Tuning a minibinder against a Shewanella colwelliana P/Homo B domain protein

A tryptophan is the most distinctive residue at this site on the P/Homo B domain-containing protein from Shewanella colwelliana. It lies among leucines and isoleucines, near two strands whose backbones are open to pairing with our 74-residue minibinder. All structures and outcomes here are computed, and no experiment backs them up.

Target sequence: MCNLTDIVWHDLPLDGISIKTDSLDLMISPYNESTKQYDELIFKLYSFASMALSLDAQLDISNLKDMEISSFEYSQNKNTLSGTIGILPGNAGFWSVSFKDAQWSIHAST

Starting binder: SFELELDYTSKGGKRQTFTLVVTPEDGKVYVDLKIIVKDELDLNDFLYKIFEKVEKEVGSENIYLSLEIEIKNN

A model of the two together, with the target as the first chain:
Amino acid sequence: MCNLTDIVWHDLPLDGISIKTDSLDLMISPYNESTKQYDELIFKLYSFASMALSLDAQLDISNLKDMEISSFEYSQNKNTLSGTIGILPGNAGFWSVSFKDAQWSIHAST
Amino acid sequence: SFELELDYTSKGGKRQTFTLVVTPEDGKVYVDLKIIVKDELDLNDFLYKIFEKVEKEVGSENIYLSLEIEIKNN
């Protein structure tokens, strides 16, 4: 329903990350100028050839809810997506998600 | 350095046990963990569990995490 190009992938509130054996779900809250509200969307990556997360940071549990996506560099090849998502964890540090040849979807969380 | 075992169960998921490699040094506590996901894992919940386990066992809140997670699609 939502396209990748419809989302601003910097300063993007990241409400959570759910890691499953066959998928990665990123709960994102982009601002919708038409409704003057933050949307609640799930960006799902699945059927990927590879996926890895790397998290290096001072662990500050008081700021875990202040995560944001800072960048998303990607390429599309027909029906697959490969790329790297940069995440700021709300404190000193940097997290990244790297994946290759994934299927993807973006849908409302409800 | 020494090892701690962390038991993790997500809501509705199976119990997973992870080994934390803990290195206290100069007032800091370094925690290293590399995992392959075998069941659901809510990242924020998981990080809370790591912090609680290390703080309880070591008595320090000055924790530096290096976490690598691999997901294998089968």

At the start, binder L41 and L43 make backbone hydrogen bonds to target I19 and I17. The binder's fourth strand, from I63 to I71, pairs with the target between M51 and L59. From the binder's first helix, L43 and L47 reach the tryptophan, target W95. Each step makes one swap in the binder and is compared with the current lead, initially this starting design.

Step 1. Y48E replaces a helix tyrosine that rests against target I61. The modelled interaction is about unchanged, so the tyrosine stays. Glutamate also reaches I61, presumably with the nonpolar part of its side chain, which suggests that this contact does not need a ring.

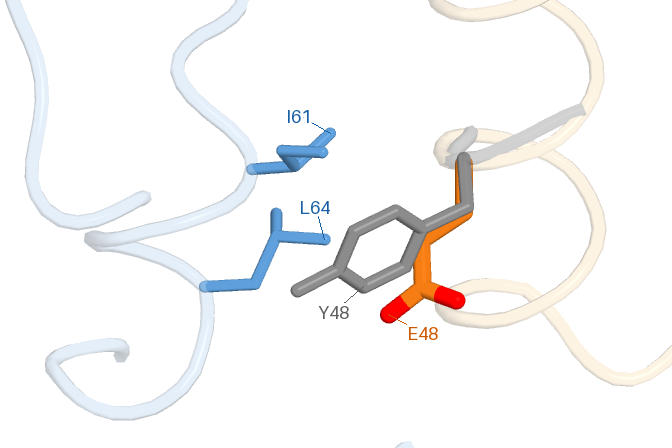
Y48E near target I61 and L64, with the old side chain in gray, the new one in orange and target residues in blue. Dashes in these pictures mark polar contacts in a single prediction; the text goes by what most predictions agree on, which may be fewer bonds.

Step 2. D42F changes a loop aspartate that only grazes target I17. The calculation has no real preference, and the swap is dropped. The ring covers target G16, I17, S18 and M27, and binder E40 gains a hydrogen bond to target S18, while binder N73 stops leaning on target F48. Extra contact does not automatically make a better design.

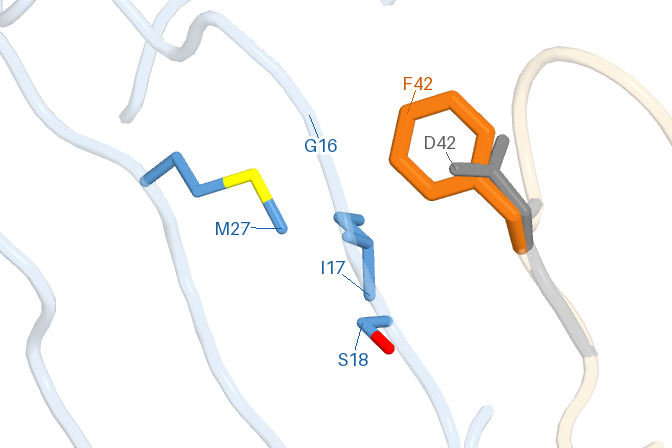
D42F with target G16, I17, S18 and M27.

Step 3. S66T alters a fourth-strand serine that hydrogen-bonds to target D56. Predicted binding holds level, and serine remains. Threonine keeps the bond and adds some packing against D56, so either small hydroxyl side chain seems to serve.

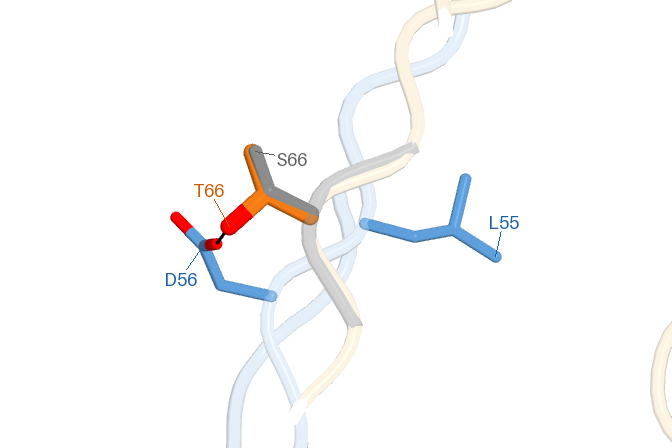
S66T beside target L55 and D56.

Step 4. L41I concerns the loop leucine that meets target I19 through both its backbone and its side chain. This is predicted to strengthen binding and becomes the current lead. Isoleucine keeps both interactions, while binder E40 now hydrogen-bonds to target S18 and binder L47 reaches target L55. Side chains branched at the beta carbon like an extended backbone, so isoleucine may steady this stretch against the target strand.

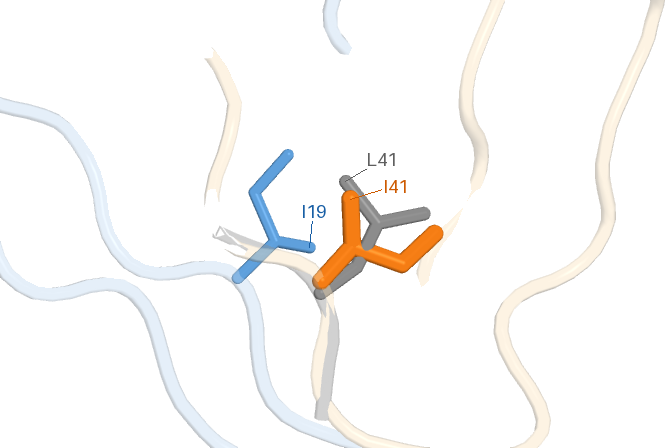
L41I next to target I19.

Step 5. V37Y takes out a loop valine nestled against target I19 and T21. The calculation disfavors it, and valine is retained. Tyrosine keeps those contacts and hydrogen-bonds to the backbone of target K20 and T21. However, binder E40 loses its bond to target S18, and binder L43 and L47 lose target I19 and L64, respectively. Fitting the ring probably nudges the rest of the binder out of place.

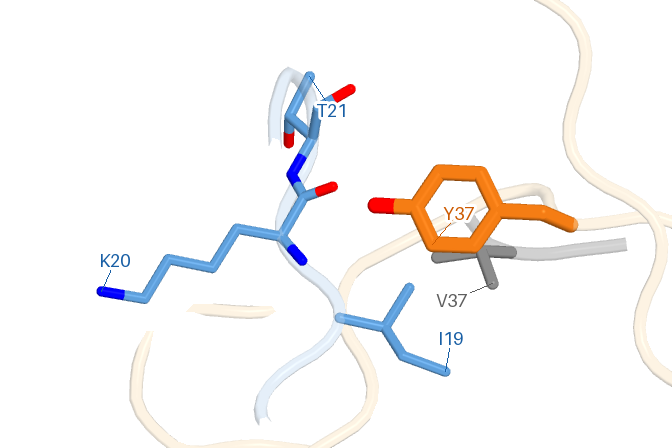
V37Y with target I19, K20 and T21.

Step 6. S60I is at a loop position with no consistent target contact. The two designs are about equal by the score, so the current lead stands. Isoleucine finds nothing to touch either, as one might expect away from the interface.

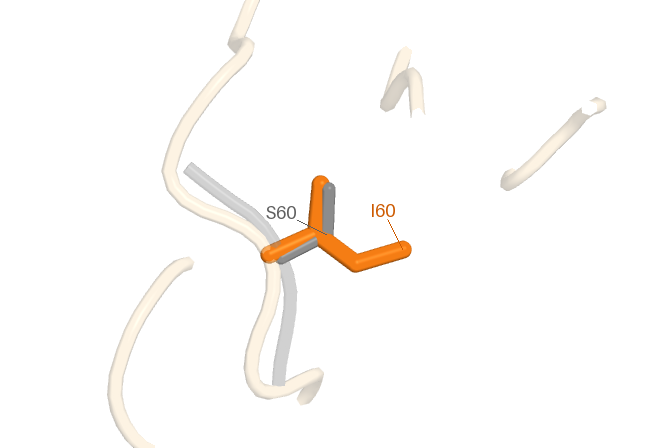
S60I, with no target residue close enough to draw.

Step 7. V37I adds one carbon to the valine that contacts target I19 and T21. The modelled interaction gets weaker, and the swap is set aside. Isoleucine touches I19 and K20 but gives up T21. Binder I41 and I69 both lose their packing with target I19, and binder L47 leaves target L55. Taken with the tyrosine result, this suggests little spare room at position 37.

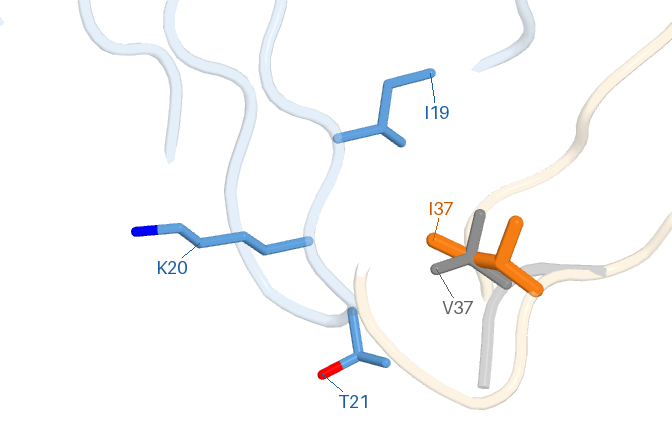
V37I alongside target I19, K20 and T21.

Step 8. K72E reverses the charge of a loop residue that just brushes target T21. Expected affinity is essentially the same, and lysine stays. Glutamate is equally remote from the target, so charge seems to matter little here. Binder L47 loses its contact with target L55 at no evident cost.

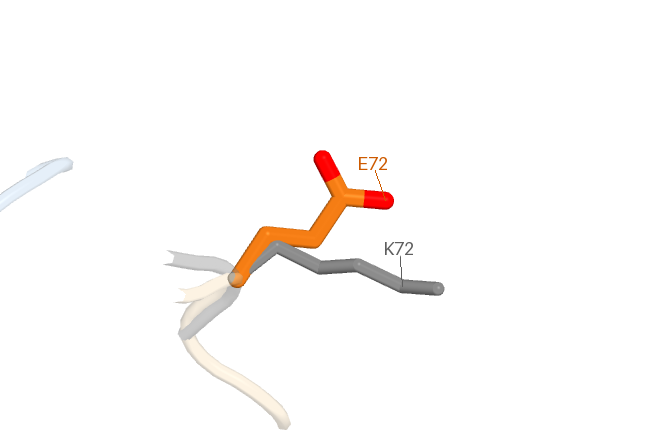
K72E, with no target residue near enough to be shown.

Step 9. N73F replaces a loop asparagine that leans on target F48 and hydrogen-bonds to its backbone. The variant is inferior by the score and is discarded. Phenylalanine spreads over target T21, D22, S23 and F48 but cannot make the hydrogen bond. Trading that bond for a greasy ring among mostly polar neighbors is the likely cost.

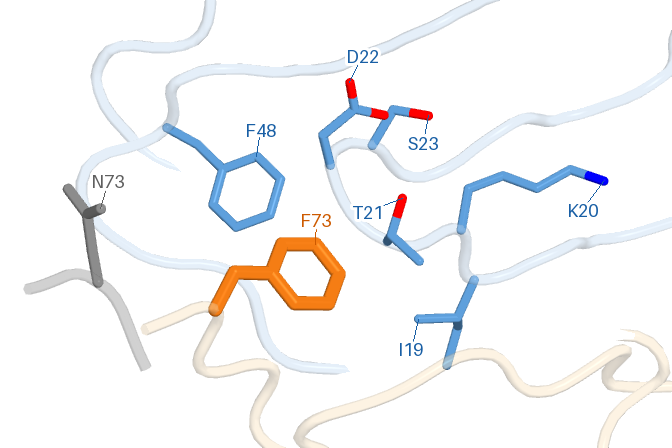
N73F with target I19, K20, T21, D22, S23 and F48, the old binder laid onto the new pose.

Step 10. E40H changes the loop glutamate that hydrogen-bonds to target S18 and lies along target K20. The calculation favors this swap, which joins L41I in the current lead. Histidine makes the same contacts, so they do not explain the gain. A stiffer, largely neutral side chain might hold the same bond at a lower cost.

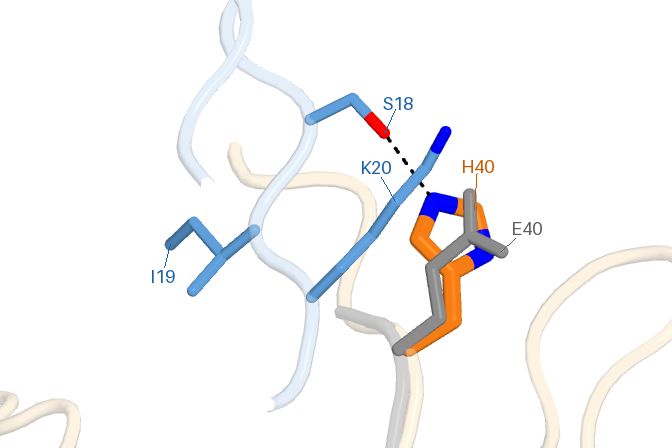
E40H facing target S18, I19 and K20.

Step 11. H40F swaps that histidine, with its bond to target S18 and its contact with target K20, for a nonpolar ring. This is expected to reduce affinity, so histidine is kept. Phenylalanine touches both residues but forms no hydrogen bond. Contacts also shift around target L55, which gains binder L43 and loses binder L47 and L65. Position 40 appears to need a polar group for S18, which both glutamate and histidine supply.

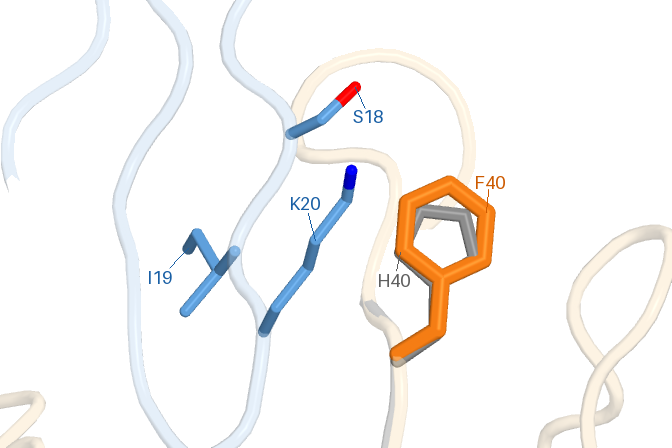
H40F facing target S18, I19 and K20.

Step 12. L47G removes a helix side chain seated among target L55, L59, L64 and W95. The swap is predicted to weaken binding and goes no further. Glycine hardly reaches L59 and L64, and new hydrogen bonds from binder N44 to the backbone of target I17 and L64 do not make up the difference. The likely cause is a hole in the hydrophobic center of the interface, and glycine may loosen the helix too.

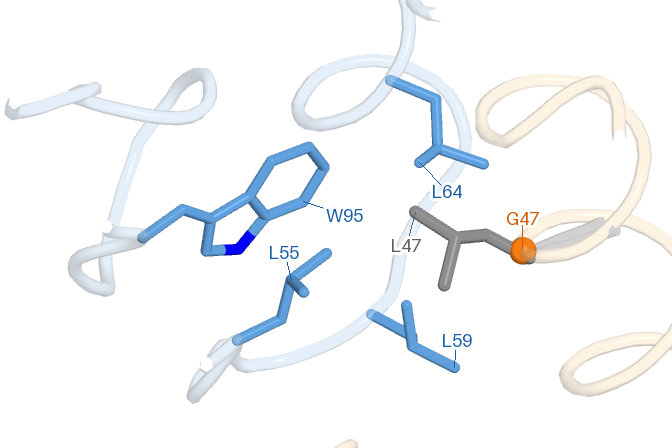
L47G among target L55, L59, L64 and W95.

Step 13. I41M puts an unbranched side chain in place of the isoleucine that pairs with and rests on target I19. The modelled interaction weakens, leaving isoleucine in the current lead. Methionine preserves both interactions with I19, but its neighbors slip: binder V37 loses target T21, H40 loses its bond to target S18, and L43 loses target I19. Leucine and methionine both trail isoleucine, which fits the idea that beta branching organizes this loop.

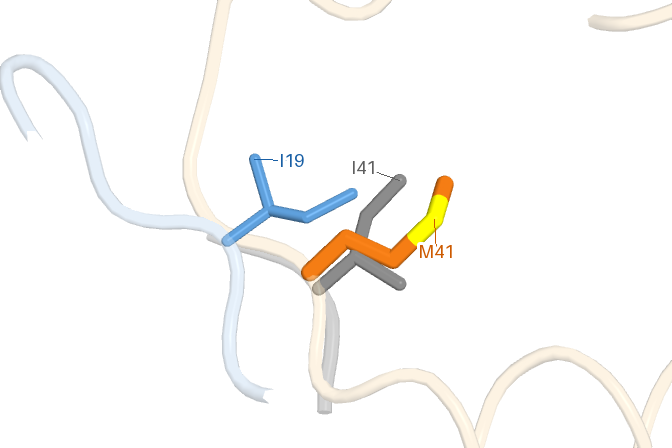
I41M next to target I19.

Step 14. L67W enlarges a leucine in the middle of the fourth strand, whose steady contact is a backbone hydrogen bond with target L55. Predicted binding is far weaker, and the swap is rejected. Tryptophan keeps the bond and presses against L55, but binder L65 loses that residue, and binder I41 and L43 both come off target I19. The indole probably acts as a wedge in an already crowded core.

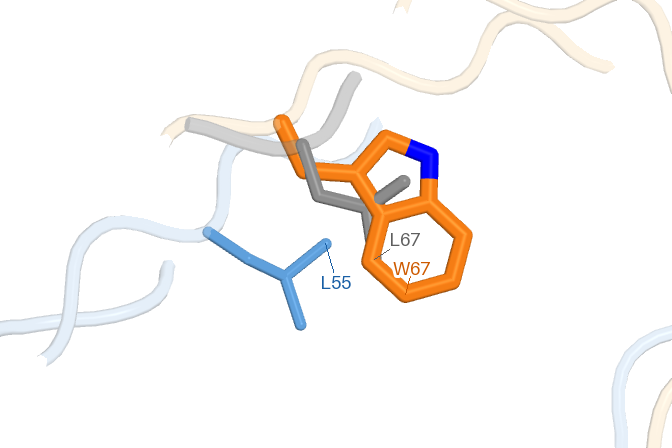
L67W beside target L55.

Step 15. I71L changes the fourth-strand isoleucine that pairs with the backbone of target M51 and contacts target I19, T21, F48 and M51. The calculation rates the two about the same, and isoleucine remains. Leucine keeps all of this except T21, with some reshuffling of binder contacts around target L55 and D56. This pocket seems to accept either shape.

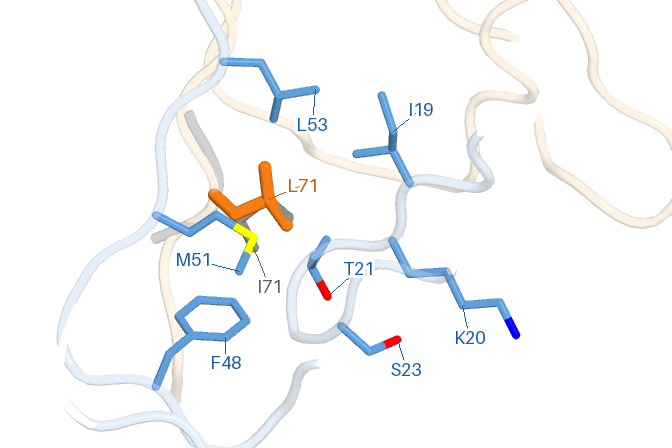
I71L with target I19, K20, T21, S23, F48, M51 and L53.

Step 16. L65M replaces a strand leucine that touches target L55 and L59 and pairs with the backbone of target A57. Expected affinity scarcely moves, so the current lead is unchanged. Methionine holds on to A57 and L59 while letting go of L55, which suggests that this particular contact is dispensable.

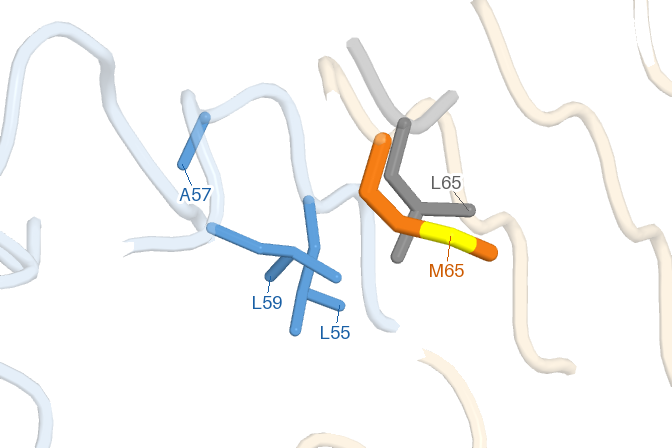
L65M near target L55, A57 and L59.

Step 17. N44F changes a helix asparagine that only skims target D15, L64 and M67. The swap is expected to enhance affinity and is carried forward with L41I and E40H. The ring settles against target L14, D15, G16, L64, M67 and W95. Binder L43 gains target L53, while binder I41 and L47 give up packing with target I19 and L64, respectively. Phenylalanine probably fills a largely hydrophobic hollow that asparagine leaves vacant, extending the core around the tryptophan.

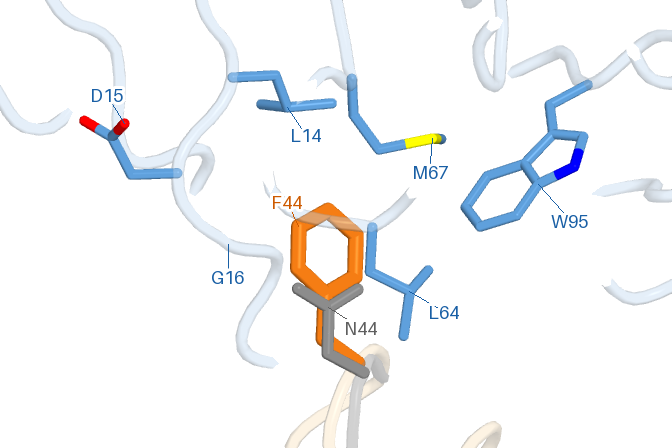
N44F among target L14, D15, G16, L64, M67 and W95.

Step 18. F44Y adds a hydroxyl to the ring lying against target L14, D15, G16, L64, M67 and W95. The result is about even by the score, and phenylalanine stays. Tyrosine keeps those contacts and hydrogen-bonds to the backbone of L14. The ring seems to do the work, with the new bond perhaps only repaying the cost of taking the hydroxyl out of water.

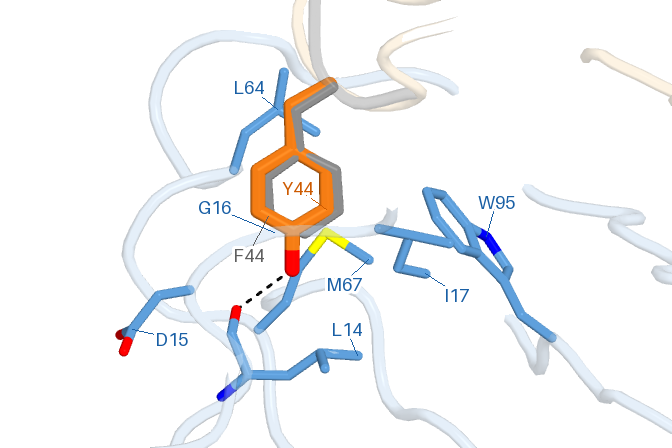
F44Y among target L14, D15, G16, I17, L64, M67 and W95.

Step 19. K38W replaces a loop lysine that has only glancing contact with target T21. The calculation disfavors the swap, and lysine is retained. Tryptophan gets no more hold on T21, so the local contacts do not explain the drop. The effect may be indirect: binder L43, F44 and L65 lose target L53, L14 and L55, respectively, though binder L67 gains L55.

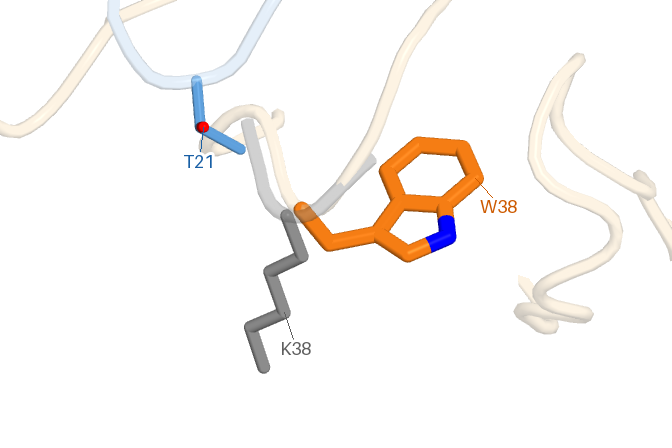
K38W near target T21.

The best design is the one from step 17. It carries E40H, L41I and N44F, has a confidently predicted interface, and is far superior to the start by the score.

Final binder: SFELELDYTSKGGKRQTFTLVVTPEDGKVYVDLKIIVKDHIDLFDFLYKIFEKVEKEVGSENIYLSLEIEIKNN

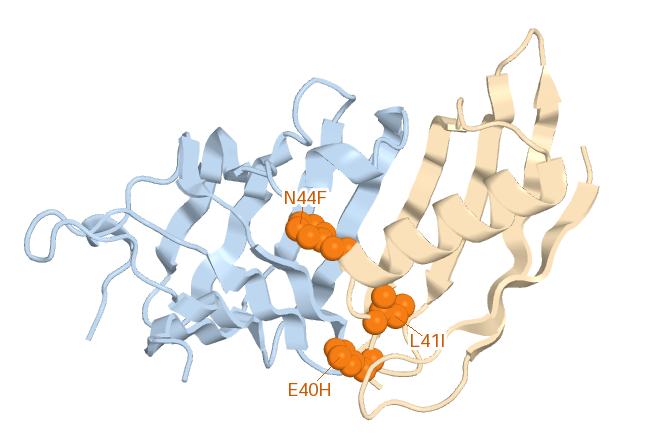
The final complex, with the target in pale blue, the binder in pale orange and the side chains that differ from the start as orange spheres.

So what does this target want? The predictions favor a hydrophobic core framed by backbone pairing. Binder positions 41 and 43 pair with target I19 and I17, and positions 63, 65, 67, 69 and 71 pair with target L59, A57, L55, L53 and M51. Around target W95, the favored design has leucines at binder 43 and 47 and an aromatic ring at 44, either phenylalanine or tyrosine.

Along the target strand from I17 to K20, the predictions favor a compact valine at binder 37, histidine at 40 to bond with target S18, and beta-branched isoleucine at 41. At the far end, they prefer asparagine at binder 73, bonded to the backbone of target F48. The swaps tried at binder 42, 48, 60, 65, 66, 71 and 72 make little difference, so there appears to be some freedom there.

The calculation argues against extra bulk at binder 37, tryptophan at 38 and especially at 67, stripping the side chain from 47, and replacing the hydrogen-bonding groups at 40 or 73 with phenylalanine. A large ring is favored where it fills a hydrophobic gap and leaves the rest of the interface largely in place.